Client: The site I'm interested in has a tryptophan in a loop, near a helix bearing a leucine and a lysine. The protein is annotated as an N-methyl-D-aspartate receptor NMDAR2C subunit from Pseudomonadaceae.

The target sequence is: MHDGRRPGIVSLPATATGPTMSRLDPTRWNRLWQQLGATTPADSFEHLLAAYSAPDRAYHSDAHIAACLAHFDTWQHLAEHPHLVELALWTHDLVYDTRRQDNEAASAEQAVAWLEAAGLGHHGEVVRALILATCHQAPPQGADAGLVVDLDLSILAAPPSVYDAYETAIRQEYHWVPEPLFRAGRSKLLKQLLAHPALYHNAPLAERWEQPARENLQRALLALGAE

My starting minibinder is: NDLREIFRALFKIYEFLDKIEDILEERIRRVERRIARSKDREDRRYYRAMRENLRDLLSAIRRLMIILIQLMSIVEELIEKER

In silico complex, binder last:
């Protein structure tokens, strides 16, 4: 049953059952653009696949986006503008390079360009703000930003084996960083998360995720200190 | 030997920038609390401008820290090859 596969996979959406090449569904992408009142921008799904399937994406891959979208299916009633939230979730890690500080801004630029190409430029600033909220540098403003941020952090509450695989994947994405600097930087980030009085902004998510997330963060922090 | 001295010097510079990052992050948090509690529109505008200036400085510090990590990675490779 679990011959080397990730134990937490059973919580994934139905479209991610069994061995798959990609977890991203082009029919869902096209439906989103239809729901926004537009035609899907040309070659946009191929662009998504190329980005999220790149070999250096150990965590920030199609699996991460699929997990966010699966949680969105459960929690989209918390959104004021669910289709803009979904677009932000699809696109928020489109540009990802661990040597950059502007990944979210660059990802937002691509999402805004697709909105403009589709005649939906009037949504551009809202979607940009939602994607930028995933920088986690400031408290999110409004219900939609709060939901995007909470779903982006859903991995923190994963079962321990899935969380530990996430920590390994992050180390792999930062492979270029010397070990003592990686350990110090990762420890600092985990301590900052633990210092917040609440990790999640939506009460129903906090009720389910806060305690498991804190247990995972504490375990990871102890493991970093033990080496 | 000289390479290990260079690595240690770069690491000390990184540690100073890390402390500056901490100071800036805390100052930004204090400014954000001031914005949230201010009832005066001109005070809010002033503190929002200050926050943006502090964010710009923080971004510059973080860029320097990335460069230092890259330099230390290069030095580490050179030490390994000298082996």
């Amino acid at each position: 049953m679990h011959d080397g596969r990730r134990p937490g996979i059973v919580s994934l959406p139905a479209t991610a059952t069994g061995p798959t090449m990609s977890r991203l569904d082009p029919t869902r992408w096209n439906r989103l653009w239809q729901q926004l009142g537009a035609t899907t921008p040309a070659d946009s799904f191929e662009h998504l696949l190329a980005a999220y399937s790149a070999p250096d994406r150990a965590y920030h891959s199609d699996a991460h986006i699929a997990a966010c979208l699966a949680h969105f299916d459960t929690w989209q009633h918390l959104a004021e503008h669910p289709h803009l939230v979904e677009l932000a979730l699809w696109t928020h890690d489109l540009v990802y390079d661990t040597r950059r500080q502007d990944n979210e801004a660059a990802s937002a630029e691509q999402a805004v360009a697709w909105l403009e190409a589709a005649g939906l430029g009037h949504h551009g600033e809202v979607v940009r703000a939602l994607i930028l909220a995933t920088c986690h540098q400031a408290p999110p403003q409004g219900a939609d930003a709060g939901l995007v941020v909470d779903l982006d952090l859903s991995i923190l509450a994963a079962p321990p084996s899935v969380y530990d695989a996430y920590e390994t994947a992050i180390r792999q994405e930062y492979h270029w960083v010397p070990e003592p600097l990686f350990r110090a930087g990762r420890s600092k980030l985990l301590k900052q998360l633990l210092a917040h009085p609440a990790l999640y902004h939506n009460a129903p998510l906090a009720e389910r995720w806060e305690q498991p997330a804190r247990e995972n963060l504490q375990r990871a922090l102890l493991a970093l200190g033990a080496e | 030997n000289d390479l290990r001295e260079i690595f240690r010097a770069l690491f000390k510079i990184y540690e100073f920038l890390d402390k500056i990052e901490d100071i800036l992050e805390e100052r930004i948090r204090r400014v954000e609390r001031r914005i949230a509690r201010s009832k005066d529109r001109e005070d809010r505008r002033y503190y929002r401008a200050m926050r943006e200036n502090l964010r710009d400085l923080l971004s510059a510090i973080r860029r320097l820290m990335i460069i230092l990590i890259q330099l230390m990675s290069i030095v580490e490779e050179l030490i390994e090859k000298e082996r």

Consultant: That tryptophan is the target's Trp176. The binder's first helix meets target Leu181, Lys188 and Gln192, while its second reaches Leu181 and the loops carrying Trp176 and Gln101. All structures and binding outcomes here are computed, not measured. Each mutant alters the binder and is compared with the working design, the best so far.

Client: Arg62, in the second helix, rests against target Gln101. With Arg62 to His, does the binder become less sticky?

Consultant: Yes, less sticky, by prediction. No reliable pose emerges, so I can only suggest that histidine lacks arginine's reach or charge.

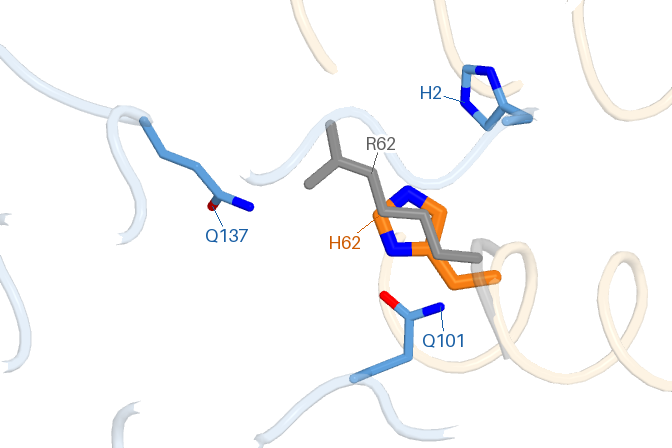
Arg62 to His near target Gln101 and Gln137, with the old side chain gray, the new one orange and target residues blue. Here and below, any dashes link polar atoms that lie close in one sampled model; some don't hold up in repeat predictions, and the text doesn't count them.

Client: Take Arg55 to Ile, Arg62 to Ala and Arg63 to Leu. Besides the Arg62 contact, Arg55 grazes target Ala138 and Arg63 grazes Gln101. Is this mutant a poorer binder?

Consultant: Yes, a far poorer one in the prediction, and its placement is uncertain. Stripping polar side chains from beside polar loops may hurt, but I can't single out a substitution.

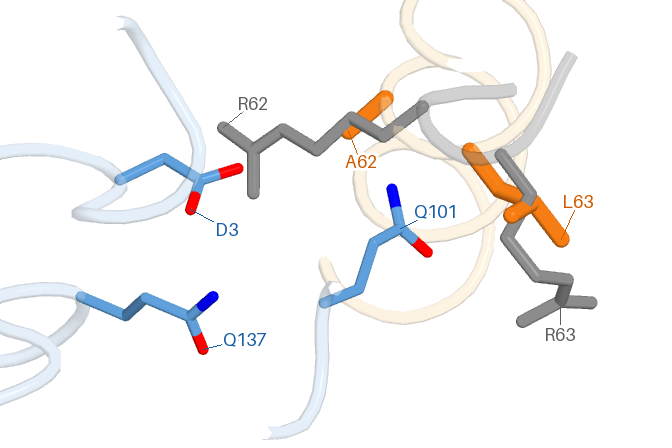
Arg62 to Ala and Arg63 to Leu near target Gln101 and Gln137.

Client: Asp18, in the first helix, forms a salt bridge with target Lys188, and Ile69, in the second, sits against Trp176, Val177 and Leu181. Asp18 to Ser with Ile69 to Thr: keep or toss?

Consultant: Keep; predicted binding improves, making this the working design. Thr69, branched like isoleucine but smaller, holds the same neighbors. Ser18 has no stable contact, while binder Glu25 picks up a bridge to Lys188, which may compensate. Either substitution could account for the gain.

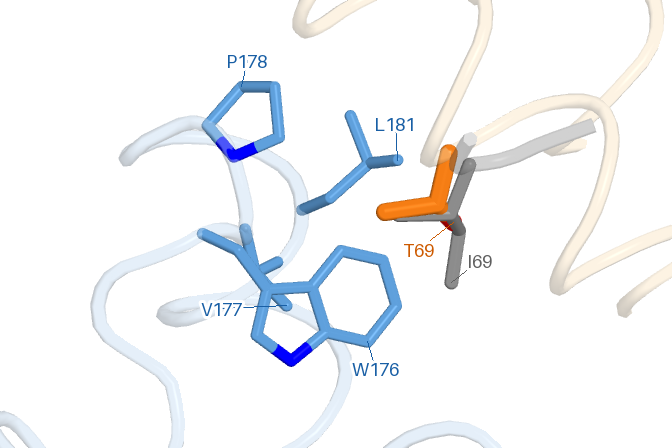
Ile69 to Thr beside target Trp176, Val177 and Leu181.

Client: Tyr14 leans on target Leu181, which Thr69 also touches. With Tyr14 to Asp and Thr69 to Asn, is the binder a weaker or stronger partner?

Consultant: Much weaker, the prediction says, with no dependable pose. Both replacements are polar, and probably make poor company for a hydrophobic patch.

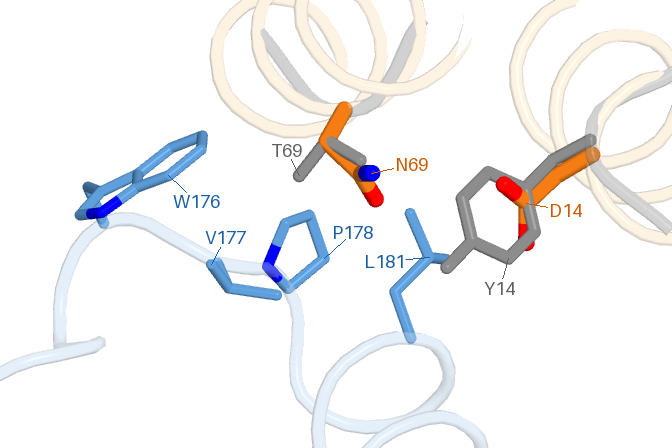
Tyr14 to Asp and Thr69 to Asn, laid onto the earlier design's pose, near target Trp176 and Leu181.

Client: Glu25 bridges to target Lys188 and hydrogen-bonds to Gln192. Ser73 bonds to the Trp176 backbone and touches Pro178, near Thr69's patch. I wonder whether Glu25 to Asp, Thr69 to Val and Ser73 to Gly make a weaker binder.

Consultant: Yes, a far weaker one is predicted. Val69 preserves threonine's contacts, but Asp25 loses its hold and Gly73 hardly reaches Pro178. Those losses are plausible causes, and glycine can also loosen a helix.

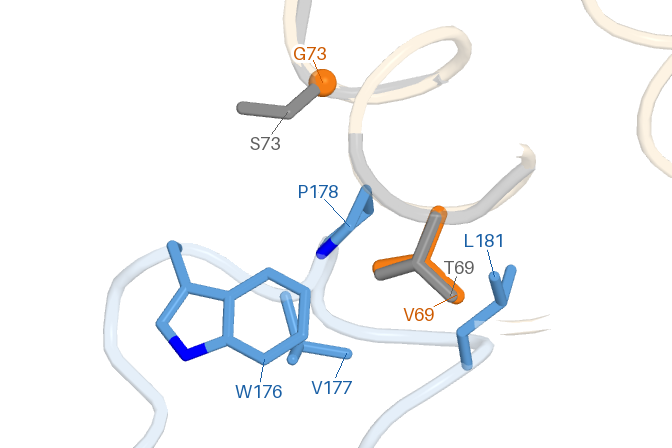
Thr69 to Val and Ser73 to Gly beside target Trp176, Pro178 and Leu181.

Client: Arg62 lies against target Gln101, and Glu76 just brushes Pro178. Do Arg62 to Gln and Glu76 to Met make the binder less sticky?

Consultant: Yes, much less sticky, as modelled. Gln62 hydrogen-bonds to Gln101, a backbone bond to that residue shifts from binder Ser59 to Arg63, and Met76 finds no lasting partner. These contacts don't explain so large a drop.

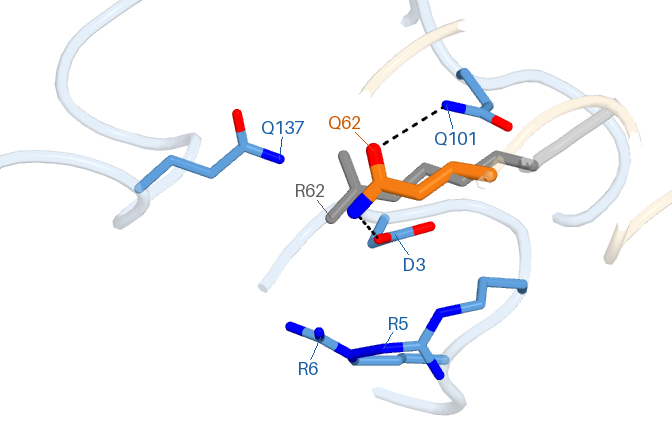
Arg62 to Gln near target Gln101 and Gln137.

Client: Ser73 still has its bond to the target's Trp176 backbone and its contact with Pro178. Is the Ser73 to Ala mutant a poorer binder?

Consultant: No, it is predicted to be better, and becomes the working design. Ala73 gives up the hydrogen bond but stays against Pro178. A methyl group likely suits the proline ring, and alanine favors a helix more than serine or glycine does.

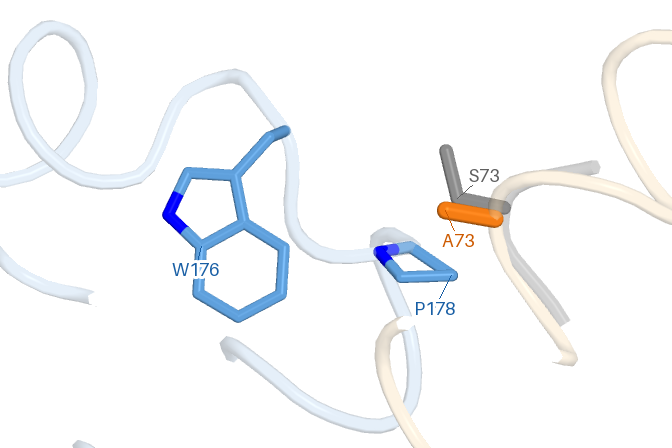
Ser73 to Ala beside target Trp176 and Pro178.

Client: Ser18 grazes target Lys188, Glu21 forms a salt bridge with it, and Ile66 touches Gln101. Ser18 to Asp, Glu21 to Tyr and Ile66 to Pro: keep or toss?

Consultant: Toss; predicted binding worsens sharply. Asp18 regains its bridge, but Tyr21 merely lies against Lys188, and binder Glu25 loses its bridge. Pro66 still meets Gln101, and binder Gln70 bonds to the target's Arg99 backbone. Lost charge pairs or a proline straining the helix could be responsible.

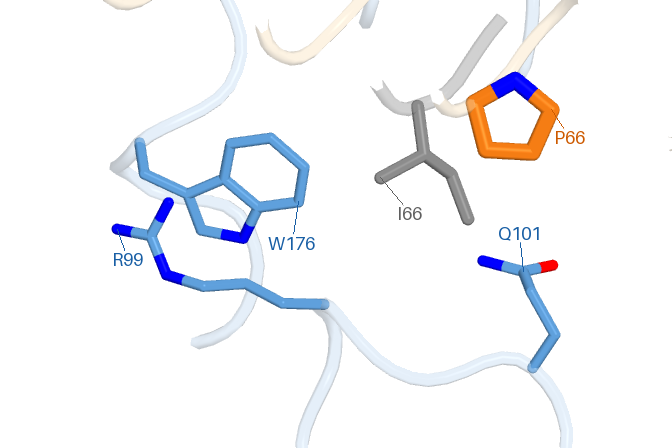
Ile66 to Pro near target Arg99, Gln101 and Trp176.

Client: Ser59 has a backbone hydrogen bond with target Gln101. Does Ser59 to Arg give a weaker or stronger partner?

Consultant: Apparently neither, by prediction, so Ser59 stays. Arg59 makes the same backbone bond, and its longer side chain seems to add nothing.

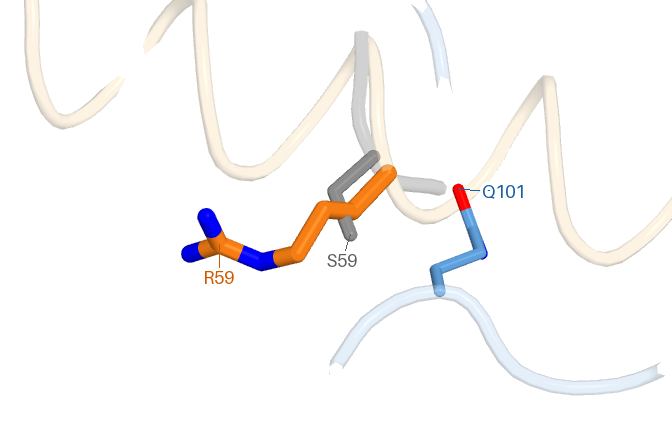
Ser59 to Arg beside target Gln101.

Client: Arg62 now only skims target Gln101 and Gln137, while Gln70 rests on Trp176. Would Arg62 to His with Gln70 to Asp weaken the binder?

Consultant: Yes, greatly, in the prediction. Yet His62 touches and hydrogen-bonds to Gln101, Asp70 bridges to target Arg99, and binder Ile66 moves from Gln101 to Trp176. His62 is already unfavorable alone, and losing Gln70's contact with the tryptophan may add to the cost.

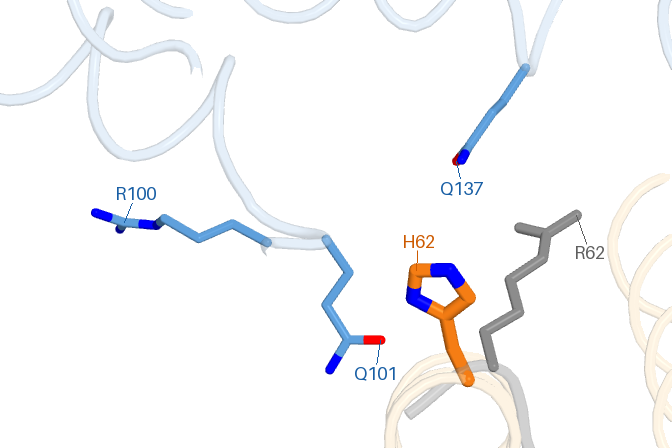
Arg62 to His near target Arg100, Gln101 and Gln137.

Client: Tyr14 sits on target Leu181. With Tyr14 to Trp, does the binder become less sticky?

Consultant: No, it is predicted to become stickier, and this is the new working design. Trp14 covers target Ala184 as well as Leu181, so the larger ring probably buries more nonpolar surface.

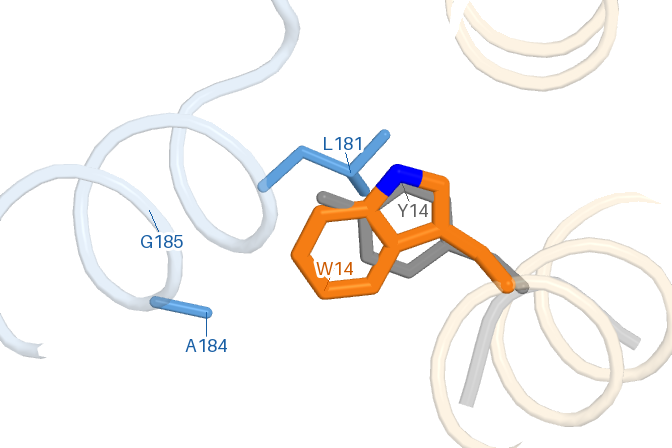
Tyr14 to Trp against target Leu181, Ala184 and Gly185.

Client: Glu32 grazes target Ala138, Ile66 meets Gln101, and Thr69 contacts Trp176, Val177 and Leu181. Is a mutant with Glu32 to Ile, Ile66 to Arg and Thr69 to Val a poorer binder?

Consultant: Yes, far poorer, as computed. Ile32 has no firm contact, Arg66 adds a hydrogen bond to Gln101, and Val69 keeps its neighbors. The first helix gains contacts with target Ala184, Gly185 and Lys188, though Glu25's bridge goes. Arg66 may be repelled by target Arg99 and Arg100, but the contacts don't settle it.

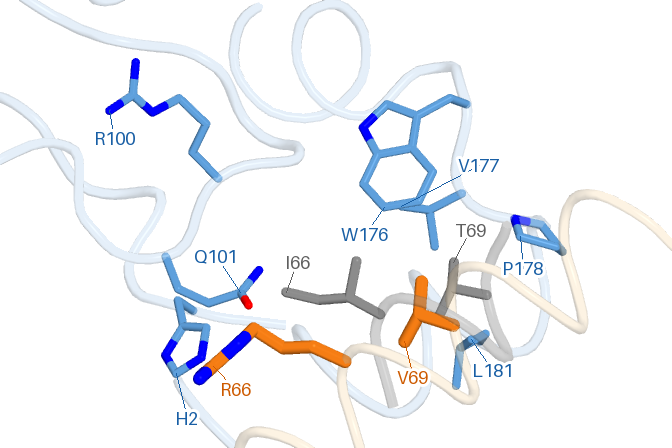
Ile66 to Arg and Thr69 to Val near target Arg100, Gln101, Trp176 and Leu181.

Client: Glu76 now lies against target Pro178. Glu76 to Asp: keep or toss?

Consultant: Toss; predicted binding worsens. Asp76 makes no consistent contact, perhaps because it falls short of the proline in this pose.

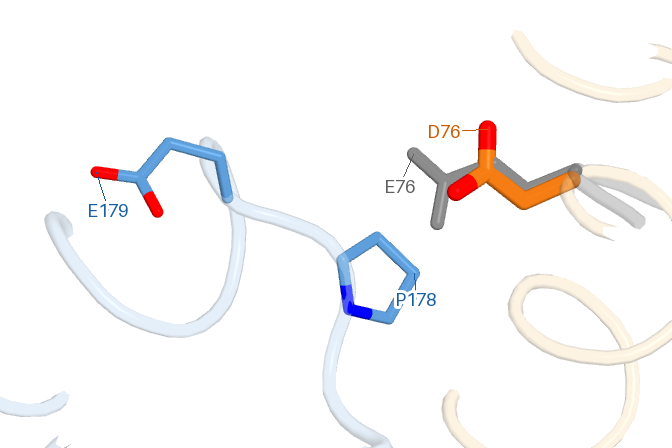
Glu76 to Asp near target Pro178 and Glu179.

Client: Suppose Glu76 to Asp comes with Glu21 to Asp and Ile66 to Leu. The old residues meet target Pro178, Lys188 and Gln101, respectively. A weaker or stronger partner?

Consultant: Stronger, the prediction indicates, so all three enter the working design. Asp21 keeps the Lys188 bridge and bonds to Gln192, Leu66 spreads across Arg99, Arg100 and Gln101, and Asp76 now reaches Pro178. Binder Phe11, Trp14 and Ser18 gain contacts, while Glu25 loses its bridge and hydrogen bond and Ala73 leaves Pro178. Since Asp76 alone is unfavorable, the gain probably involves Asp21, Leu66 or both.

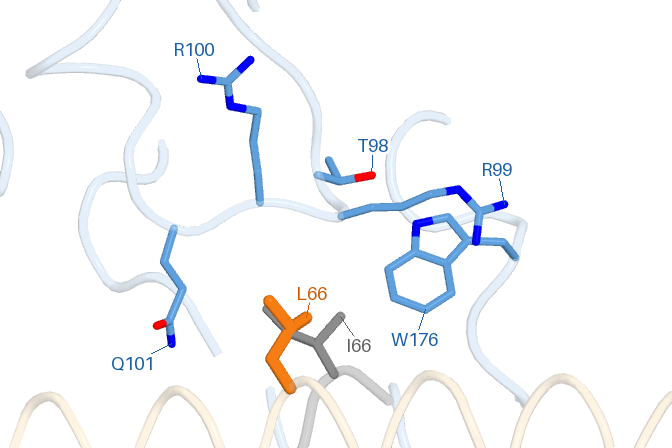
Ile66 to Leu beside target Arg99, Arg100 and Gln101.

Client: Asp21 lies along target Lys188, pairs with its charge and bonds to Gln192. I wonder whether Asp21 to Ala makes a weaker binder.

Consultant: Yes, weaker, by prediction. Ala21 scarcely meets Lys188. Binder Ser18 no longer rests against that lysine, and Glu25 replaces Asp22 in bonding to Gln192. The carboxylate at 21 seems to anchor this polar cluster.

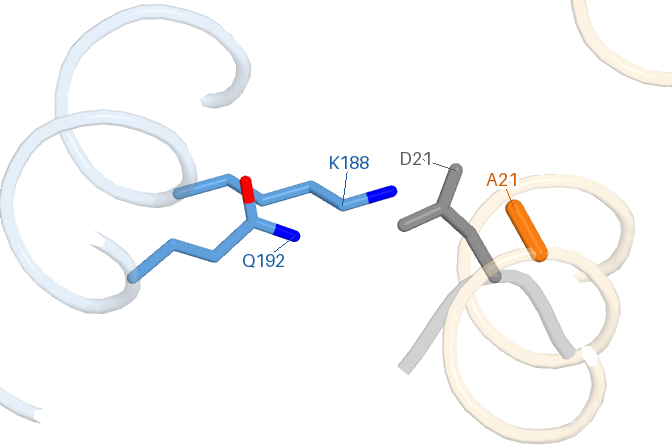
Asp21 to Ala near target Lys188 and Gln192.

Client: Trp14 covers target Leu181, Ala184 and Gly185, and Thr69 holds its usual patch. Do Trp14 to Ser and Thr69 to Lys make the binder less sticky?

Consultant: Yes, far less sticky, as modelled. Ser14 only brushes Leu181, Lys69 keeps Trp176 and Leu181 but loses Val177, and binder Ser18 slips off Lys188. Removing the large ring and putting a charge on nonpolar surface probably both cost something.

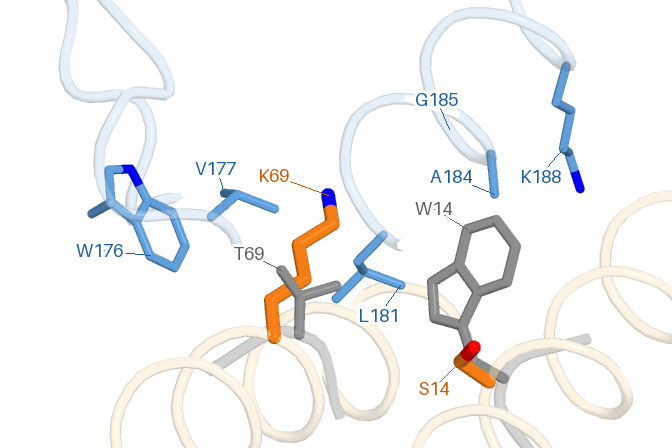
Trp14 to Ser and Thr69 to Lys near target Trp176, Val177, Leu181 and Ala184.

Client: Glu25 now barely reaches target Gln192. Ser59 grazes Gln101, with which Arg63 has a backbone bond. Do Glu25 to Leu, Ser59 to Tyr and Arg63 to Gly give a poorer binder?

Consultant: No, a better one is predicted, and it becomes the working design. Leu25 settles against Gln192, and Tyr59 lies against Gln101 with a backbone bond, while Gly63 hardly touches it. Binder Ala73 regains Pro178, and Asp22 loses its Gln192 bond. Added packing against the glutamines may explain the gain, though no substitution is isolated.

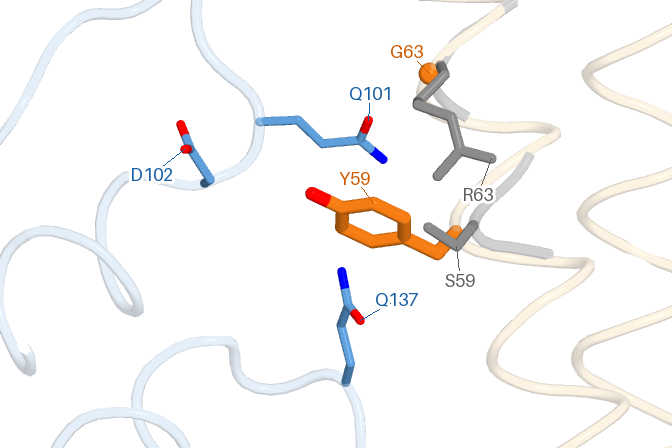
Ser59 to Tyr and Arg63 to Gly near target Gln101, Asp102 and Gln137.

Client: Which design comes out best overall?

Consultant: That one, predicted to bind far better than the start, with a confidently modelled interface. Its sequence is: NDLREIFRALFKIWEFLSKIDDILLERIRRVERRIARSKDREDRRYYRAMRENLRDLLYAIRGLMLILTQLMAIVDELIEKER

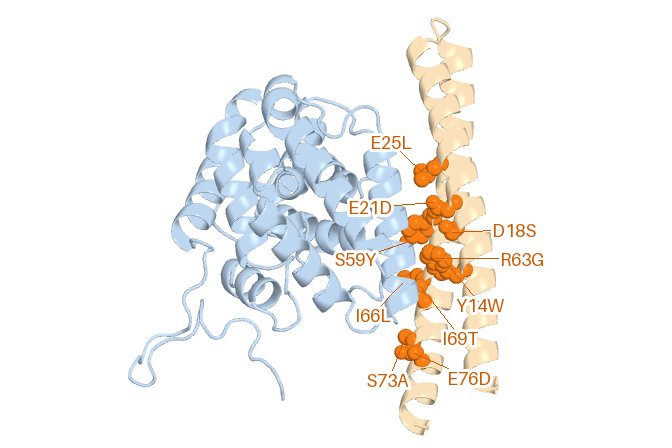
The final complex, with the target pale blue, the binder pale orange and side chains that differ from the start as orange spheres.

Client: So what does this target want from a binder?

Consultant: The predictions favor nonpolar cover over target Leu181 and Ala184, with a large aromatic at binder position 14, supported by Phe11 and Met72. Around target Trp176 and Pro178, they favor a compact Thr69 and Ala73, with Gln70 against the tryptophan. Target Lys188 and Gln192 suit a carboxylate at 21, flanked by Ser18, Asp22 and Leu25. Along the target's Gln101 loop, the best design uses Tyr59 and Leu66 and retains Arg62, whose every tested replacement falls in a poorer mutant.

The predictions discourage histidine at 62, alanine at 21, and shortening Glu76 on its own. On evidence from combined substitutions only, they also disfavor small polar residues at 14, lysine or asparagine at 69, proline or arginine at 66, and glycine at 73. An added hydrogen bond or salt bridge is not enough by itself, since several mutants gain one and are still predicted to bind far worse.